The target was a macro domain-containing protein.

Target sequence: MASLRVFKGDITQLDVDCIVNAANSSLLGGGGVDGAIHLAGGPALLDECKSLGGCETGQAKITKGYHLKARHIIHTVGPIWHEHSPNEADQLLLSCYLNSLKLCLKKNLQTIAFPAISTGIYGFPPKRAAPLVVKNVRDFCRNHPELKEVIFCCFDIENKSLYEEALRH

Starting binder sequence: MLTEEHKKMILEFMEKNGFDPEELGYAAINDESLARVFLSIYKKERNELVEKFESGKISWEEYMIEFFILYKKAYKKAEKAVKQ

The two are predicted to dock like this:
């Protein structure tokens, strides 16, 4: 089973096969982690994103890493919390993680880093997200031994603490 | 790898706007009202920025920088609105 760990820091600096971008449905960039990834990846990343034609909530699409240390970027669109019932939002959030892991496997990639999807401007409660995500990602990794490492990359101390607690259980 | 020009631009942007590297991604937002107001303000201004870039009025560098400025300003406006 893959190593699961928490890292507090800048996802754009990680030397992994894939980093995951918390994108919006246009895939044309944004603020937050999306902005950081596009700025670090350079303008050719945005050009490839344009060719993808957007991405629906819960879905994921893959691009090259360009100027990032990571070889690929998986762009996924998390739920906007208040636009769904809690159960729907849970399922869409999980779909982001699971579809990203499946793309990683499909490309024969072994290491992946996730931001804390939807827990910022999209309003998904961080205390709800972390245990839900960790449980389902751990279950996926048990069934897919070809994955070697999953990193939960948190930018803030609250998400770091929540993911560390979730990993202890 | 980042070009030296991109690295310099990122560092200057962070210093000018007072961003902590840990704030480049998302801070967790436990207040649903804050997150909702933040998103509402951000959406209103995002479309104009996208149009400016798509029409060629601003460079890719300006587009990226303006997203960070817009994001930070929208968050501060949302904080004030919720605290009233």
């Amino acid at each position: 089973m893959a190593s699961l760990r928490v890292f507090k820091g800048d996802i754009t600096q990680l030397d992994v096969d894939c980093i995951v971008n918390a994108a919006n449905s246009s895939l044309l960039g944004g603020g937050g982690v999306d902005g950081a990834i596009h700025l670090a990846g350079g303008p050719a990343l945005l050009d490839e994103c344009k060719s993808l034609g957007g991405c629906e909530t819960g879905q994921a699409k893959i691009t090259k890493g360009y100027h990032l240390k990571a070889r690929h970027i998986i762009h996924t669109v998390g739920p906007i919390w208040h636009e769904h019932s809690p159960n729907e939002a849970d399922q869409l959030l999980l779909s982001c993680y699971l579809n990203s892991l499946k793309l990683c496997l499909k490309k024969n990639l072994q290491t992946i880093a996730f931001p804390a999807i939807s827990t910022g401007i999209y309003g998904f409660p961080p205390k709800r997200a972390a245990p839900l995500v960790v449980k389902n990602v751990r279950d996926f990794c048990r069934n897919h031994p070809e994955l070697k490492e999953v990193i939960f990359c948190c930018f803030d101390i609250e998400n770091k603490s929540l993911y560390e607690e979730a990993l202890r259980h | 790898m980042l070009t030296e020009e991109h690295k310099k631009m990122i560092l200057e942007f962070m210093e000018k706007n007072g961003f902590d590297p840990e704030e480049l991604g998302y801070a967790a937002i436990n207040d649903e009202s804050l997150a909702r107001v933040f998103l509402s303000i951000y959406k209103k201004e995002r479309n104009e920025l996208v149009e400016k870039f798509e029409s060629g009025k601003i460079s890719w560098e300006e587009y990226m920088i303006e997203f960070f400025i817009l994001y930070k300003k929208a968050y501060k406006k949302a904080e004030k609105a919720v605290k009233q």

Every structure and effect described here came from computational prediction, and none was measured.

## Design 1: position 60

We begin with tryptophan 60 to phenylalanine, in the binder's fourth helix, where the tryptophan lay against target Leu39, Gly42 and Pro43. The edit appeared to compromise predicted binding severely. The variant could not be placed reliably on the target, so we can only infer that the smaller ring covered this patch less well. The starting binder remained the parent sequence.

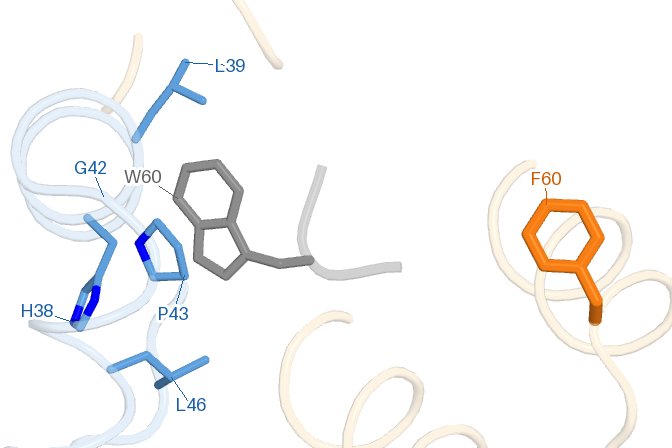
Tryptophan 60 to phenylalanine, overlaid on the earlier pose near target Leu39, Gly42 and Pro43, with the old side chain gray, the new one orange and target residues blue. The close-ups each come from a single predicted structure, whose polar contacts are dashed; some don't hold up in repeat predictions, and the text doesn't count them.

## Design 2: positions 22, 26 and 36

Next came glutamate 22 to arginine, tyrosine 26 to histidine and arginine 36 to alanine. The glutamate had grazed target Phe155, the loop tyrosine had met Gly32 and Val33, and the arginine had leaned on His82. The predicted effect was strongly unfavorable for binding. No dependable arrangement emerged to show which edit mattered, and all were dropped.

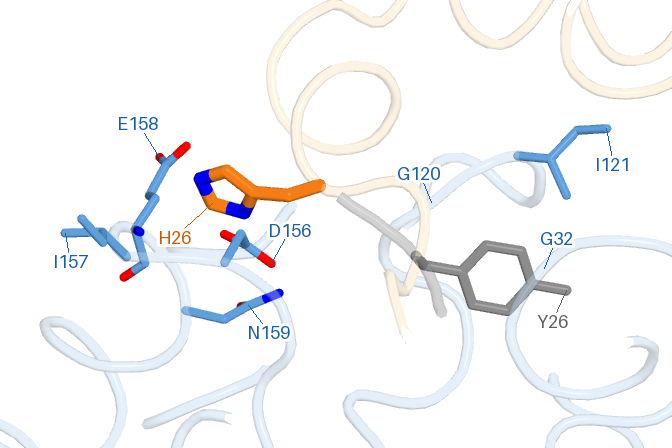
Tyrosine 26 to histidine, overlaid on the earlier pose near target Gly32, Gly120 and Asp156.

## Design 3: positions 27, 35 and 67

This design combined alanine 27 to methionine, alanine 35 to glutamine and phenylalanine 67 to leucine. Both alanines had only skimmed the target loop around Gly120, while the phenylalanine had covered target Gly29 and Gly30. Modelled in complex with the target, the variant was seemingly a stronger binder, and it became the parent sequence.

Binder Met27 formed a backbone-to-backbone hydrogen bond with target Ile121, while its neighbors Ala28 and Ile29 gave up theirs to the target. Binder Gln35 made only light contact, and Leu67 still covered the glycines. A better-seated binder loop may explain the gain, though no edit was isolated.

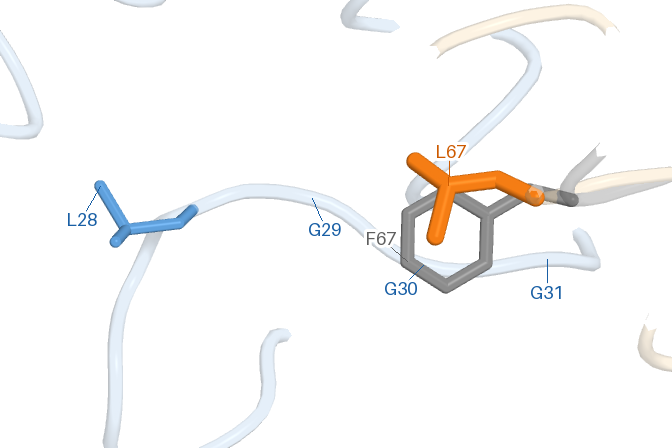
Phenylalanine 67 to leucine, beside target Gly29 and Gly30.

## Design 4: positions 22, 26 and 38

Now consider glutamate 22 to isoleucine, tyrosine 26 to leucine and phenylalanine 38 to aspartate. The glutamate had no lasting partner, the tyrosine now touched target Phe155, and the phenylalanine, in the third helix, touched target Ile121. With these edits, the binder was expected to bind far less tightly, so they were discarded. The complex was too uncertain to read, but a charge beside the greasy isoleucine was a plausible liability.

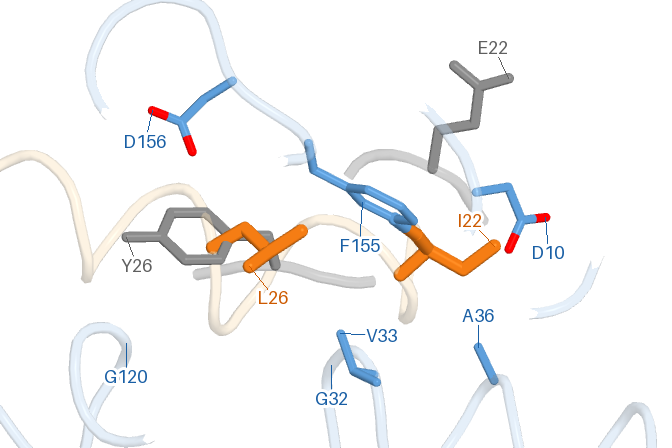
Tyrosine 26 to leucine and glutamate 22 to isoleucine, with target Asp10, Val33 and Phe155.

## Design 5: positions 22 and 25

The second helix received glutamate 22 to methionine and glycine 25 to glutamine. The glutamate had been unengaged, and the glycine had just brushed target Gly32 and Val33. The pair appeared to boost predicted binding and was carried forward.

Binder Met22 settled against target Gly9, Asp10 and Phe155. Binder Gln25 hydrogen-bonded to target Asp10, paired backbones with Val33, and touched Ala36 and Phe155. Together, these uncharged side chains probably filled a surface that had been little used.

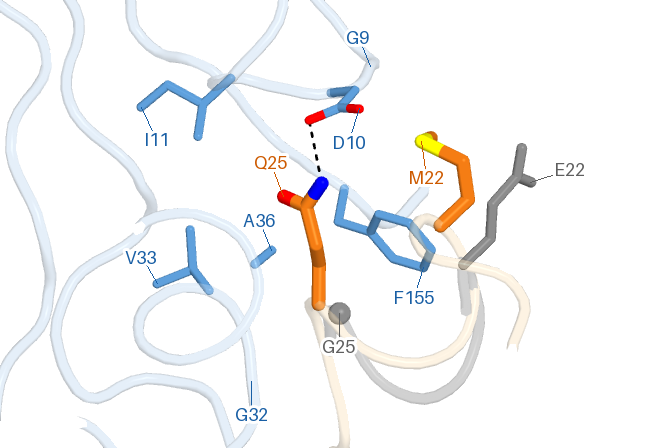
Glycine 25 to glutamine and glutamate 22 to methionine, with target Asp10, Val33, Ala36 and Phe155.

## Design 6: position 32

The edit here was glutamate 32 to asparagine, early in the third helix, where the glutamate rested on target His82. The computed effect was unfavorable for binding, and the glutamate stayed. The asparagine found no stable partner, and binder Gln35 lost a hydrogen bond to that same histidine. The shorter, neutral side chain may have supported this edge less well.

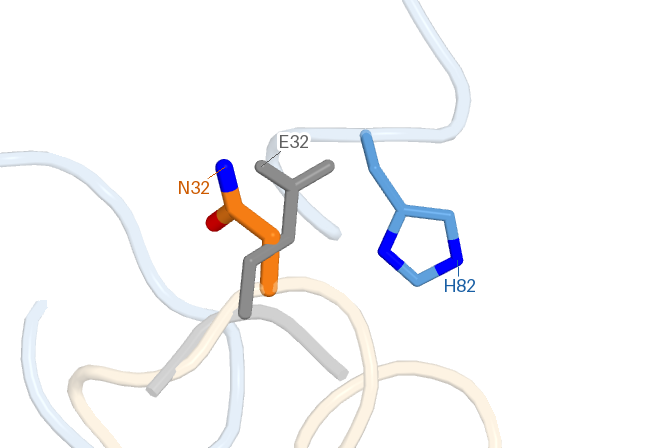
Glutamate 32 to asparagine, beside target His82.

## Design 7: position 38

Phenylalanine 38 to valine changed a binder residue that sat against target Ile121. The modelled variant was seemingly a much weaker binder and was set aside. Valine hardly reached the isoleucine, and binder Gln25 lost its hydrogen bonds to target Asp10 and Val33. Hydrophobic character alone was apparently insufficient: the position also seemed to need reach.

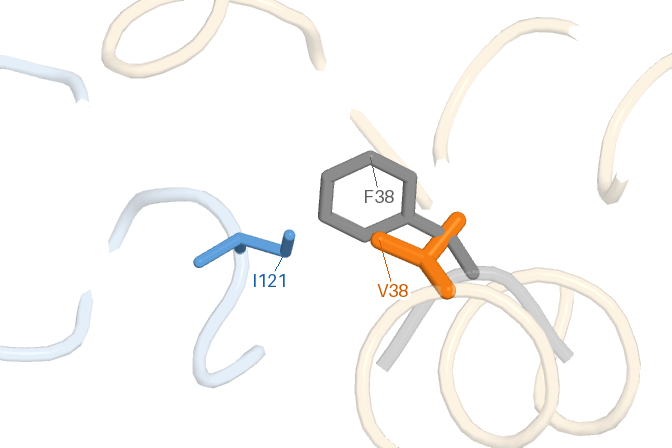
Phenylalanine 38 to valine, beside target Ile121.

## Design 8: position 3

Over in the first helix, the edit was threonine 3 to phenylalanine. The threonine had made glancing contact with target His67. With this edit, the binder was expected to bind more tightly, and the parent sequence took it up.

The ring lay across target Ala40, Gly42, Pro43 and His67, while binder Lys7 and Leu11 gained contact with target Leu39. A broad ring suits a surface of small residues, and it likely helped draw the helix in.

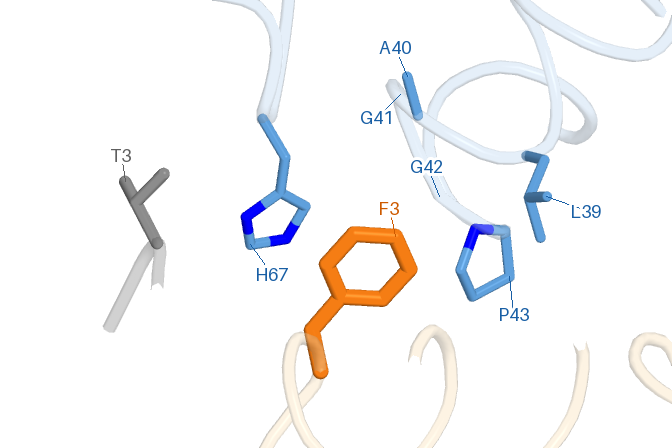
Threonine 3 to phenylalanine, with the old binder overlaid on the new pose near target Ala40, Gly42, Pro43 and His67.

## Design 9: positions 6 and 60

Histidine 6 to glutamine was paired with tryptophan 60 to phenylalanine. The histidine had no persistent contact, while the tryptophan still met target Leu39, Gly42 and Pro43. The pair appeared to compromise predicted binding and was not kept. Binder Gln6 stayed unengaged, and Phe60 exchanged target Leu39 for Leu46. Alongside design 1, this suggested that the tryptophan's hold on target Leu39 mattered.

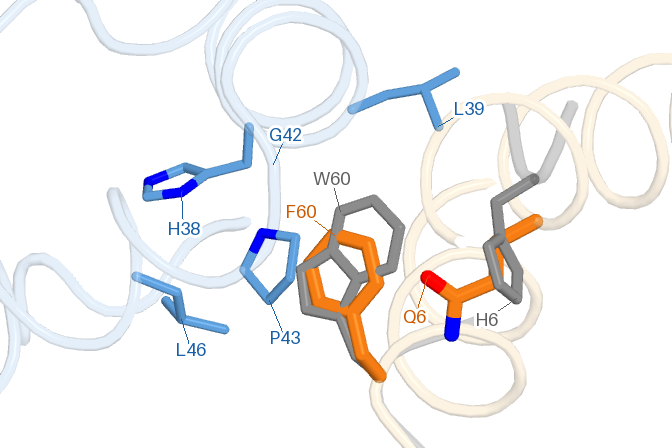
Tryptophan 60 to phenylalanine and histidine 6 to glutamine, with target Leu39, Gly42, Pro43 and Leu46.

## Design 10: positions 25, 42 and 54

Here we had glutamine 25 to tryptophan, tyrosine 42 to phenylalanine and glutamate 54 to alanine. The glutamine had bonded to target Asp10 and Val33, the tyrosine to the Gly31 backbone while touching Ile121, and the glutamate had formed a salt bridge with Lys50. The predicted effect was highly unfavorable for binding, so the parent sequence stood.

Binder Trp25 kept the backbone pairing but lost target Asp10. Binder Phe42, lacking a hydroxyl, simply rested on target Gly30, and the salt bridge disappeared. Any of these polar losses could have contributed.

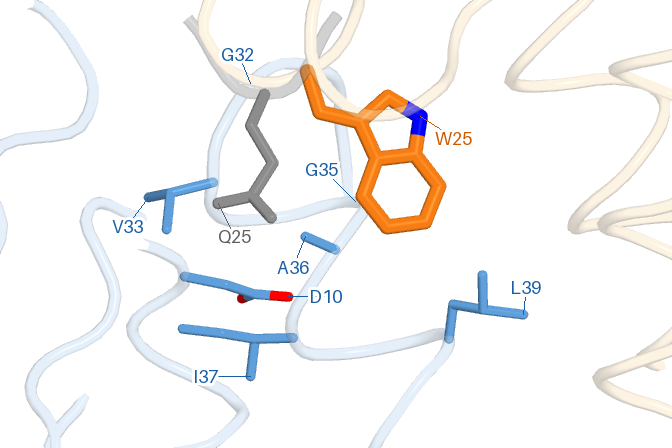
Glutamine 25 to tryptophan, with target Asp10, Gly32, Val33, Ala36 and Leu39.

## Design 11: positions 7, 25 and 35

Lysine 7 to methionine came with two reversions, glutamine 25 to glycine and glutamine 35 to alanine. The lysine had touched target Leu39. Binder Gln25 had bonded to target Asp10 and Val33, and Gln35 to target His82 and the backbone of Ile121 and Tyr122. In the modelled complex, this was seemingly a far weaker binder, and it was dropped.

Methionine preserved the leucine contact, but the small replacements scarcely met the target, and binder Tyr26 left target Thr119 and Gly120. Losing the glutamines was the likelier cause.

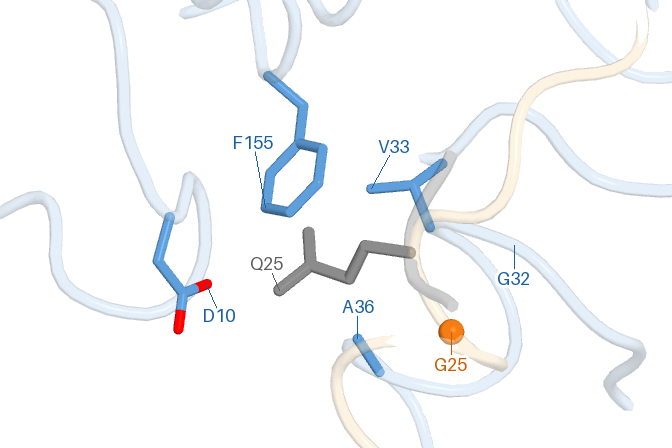
Glutamine 25 to glycine, with target Asp10, Gly32, Val33 and Phe155.

## Design 12: positions 7, 25 and 39

The edits were lysine 7 to asparagine, glutamine 25 to leucine and leucine 39 to glutamate. The lysine and glutamine had the partners we just met, and the binder's own Leu39 nestled among target Ile80, Ile121 and Tyr122. With these edits, the binder was expected to bind much less tightly, and none was retained. No trustworthy complex was obtained, though a carboxylate in that hydrophobic cluster would probably be costly.

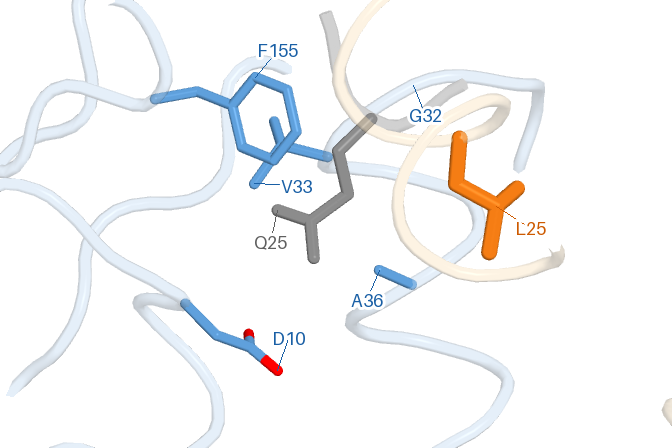
Glutamine 25 to leucine, with target Asp10, Val33, Ala36 and Phe155.

## Design 13: positions 32, 39 and 54

Along the third helix came glutamate 32 to proline, leucine 39 to tryptophan and glutamate 54 to asparagine. The old residues had engaged target His82, the Ile121 cluster and Lys50, respectively. The combination appeared to compromise predicted binding badly and was discarded.

The proline still met the histidine, and the tryptophan kept the cluster while bonding to the target Ile121 backbone. However, the salt bridge went, and binder Gln25 and Tyr26 lost hydrogen bonds. The bulkier ring may have displaced neighboring segments, but its role was not isolated.

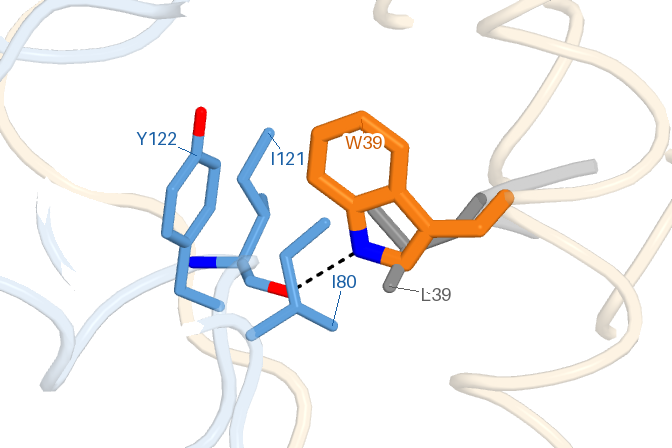
Leucine 39 to tryptophan, among target Ile80, Ile121 and Tyr122.

## Design 14: position 30

Asparagine 30 to glutamine lengthened a binder loop residue with no regular target partner. The predicted effect was roughly neutral for binding, and the asparagine stayed. The glutamine made hydrogen bonds with target His82 and Gly123, while binder Gln35 lost its bond to that histidine. Gains and losses may have cancelled.

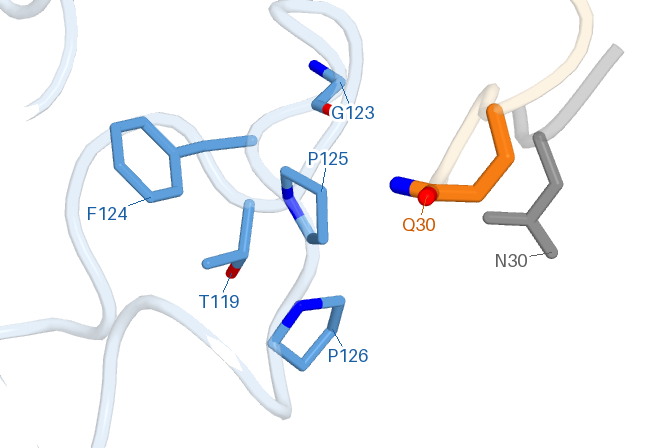
Asparagine 30 to glutamine, near target Gly123, Phe124 and Pro126.

## Design 15: positions 46, 53 and 61

Now take arginine 46 to leucine, phenylalanine 53 to leucine and glutamate 61 to aspartate. The arginine had touched target Asn24, the phenylalanine target Leu46, and the glutamate nothing consistently. Modelled with the target, this variant was seemingly a stronger binder, and it became the parent sequence.

Binder Leu46 rested on target Gly30, Leu53 only brushed the target's leucine, and Asp61 remained unengaged. A compact nonpolar side chain may suit the glycine-rich loop, but the contacts did not clearly explain the gain.

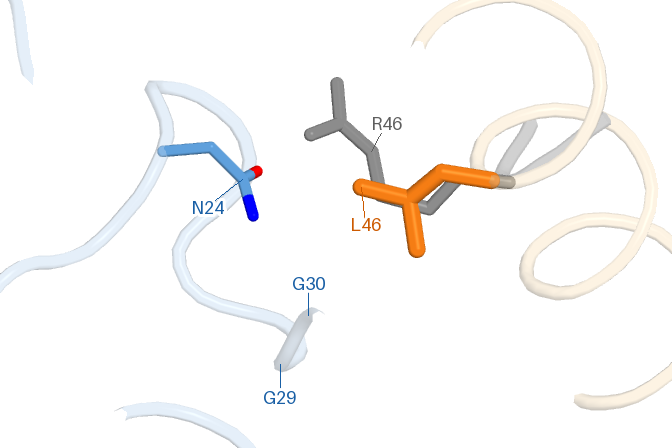
Arginine 46 to leucine, with target Asn24, Gly29 and Gly30.

## Design 16: positions 29, 50 and 60

This design joined isoleucine 29 to serine, valine 50 to isoleucine and tryptophan 60 to phenylalanine. The loop isoleucine had no settled contact, the valine touched target Leu28, and the tryptophan occupied its usual patch. With these edits, the binder was expected to bind far less tightly, leaving the parent sequence unchanged.

Binder Ser29 stayed free and Ile50 kept its partner, but Phe60 again traded target Leu39 for Leu46. The binder shifted, and its Gln25 and Tyr26 lost hydrogen bonds. Earlier results made the missing tryptophan the leading suspect.

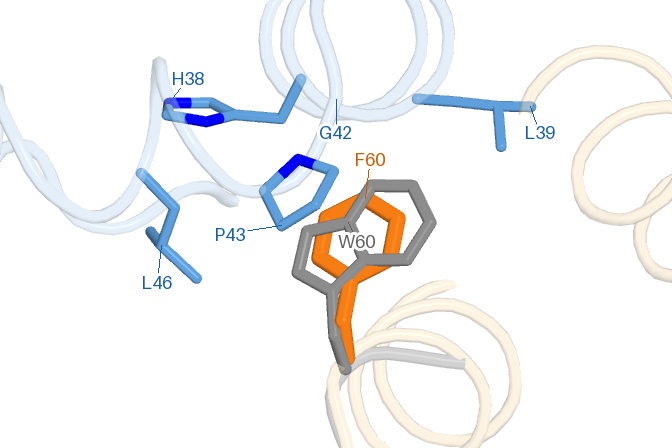
Tryptophan 60 to phenylalanine, with target Leu39, Gly42, Pro43 and Leu46.

## Design 17: positions 32 and 60

Glutamate 32 to tyrosine accompanied tryptophan 60 to glycine. By now the glutamate only grazed target His82, while the tryptophan spanned target Leu39, Gly42 and Pro43. The pair appeared to weaken predicted binding sharply and was dropped. The tyrosine lay against the histidine, but the glycine made only faint contact with target Leu46. Removing the ring probably vacated the patch and may have loosened the helix.

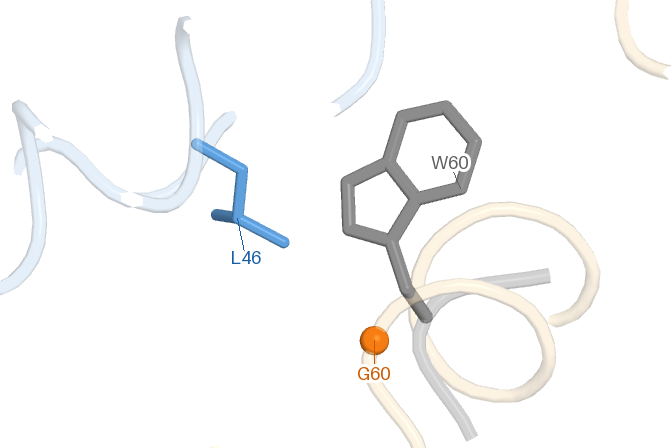
Tryptophan 60 to glycine, with the old binder overlaid on the new pose near target Leu46.

## Design 18: positions 10, 29 and 60

Here the edits were isoleucine 10 to valine, isoleucine 29 to serine and tryptophan 60 to phenylalanine. Binder Ile10 and Trp60 had shared target Leu39, while binder Ile29 lacked a steady partner. The computed effect was strongly unfavorable for binding, and the edits were not adopted. The binder's placement was uncertain, but trimming both side chains around that leucine was a plausible cause.

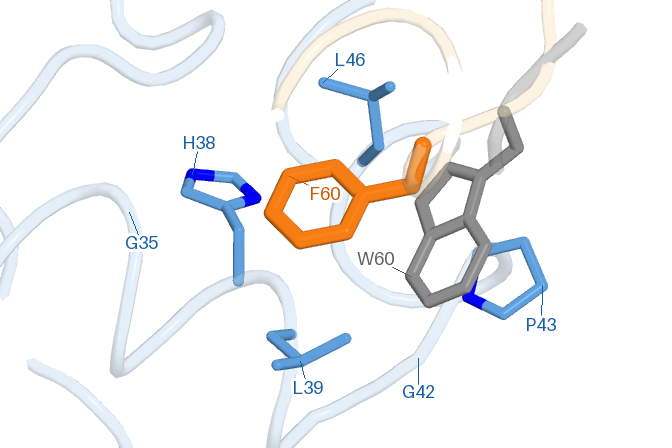
Tryptophan 60 to phenylalanine, overlaid on the earlier pose near target His38, Leu39, Gly42 and Pro43.

## What the predictions favored

The best overall was design 15, which also carried the edits of designs 3, 5 and 8. It was predicted to bind far better than the starting binder, with a confidently modelled interface.

Final binder sequence: MLFEEHKKMILEFMEKNGFDPMELQYMAINDESLQRVFLSIYKKELNELVEKLESGKISWDEYMIELFILYKKAYKKAEKAVKQ

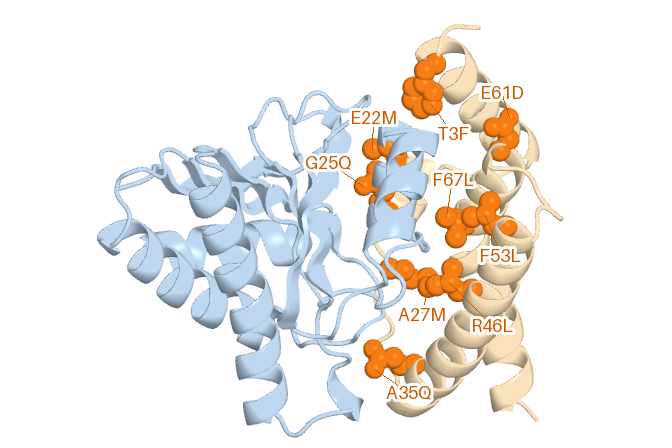
The whole final complex, with the target pale blue, the binder pale orange and side chains that differ from the start as orange spheres.

So what did this target want? The predictions favored generous hydrophobic cover in two places. Around target Leu39, Gly42 and Pro43, that meant large aromatics, binder Trp60 and Phe3, supported by Ile10 and Leu11. Around target Ile121, it meant binder Met27, Phe38, Leu39 and Tyr42. Between these patches, binder Leu46 and Leu67 lay on the target's glycine-rich loop, whose backbone hydrogen-bonded with binder Tyr42 and Tyr63.

Near target Asp10, Val33 and Phe155, the predictions favored binder Met22 and Gln25, with Tyr26 reaching target Thr119, although these residues were only tested in combinations.

They argued against shrinking binder Trp60 or Phe38 and against asparagine at position 32. More tentatively, they disfavored replacing binder Gln25 or putting acidic residues at positions 38 and 39, where the target's Ile121 seemed to call for substantial nonpolar side chains.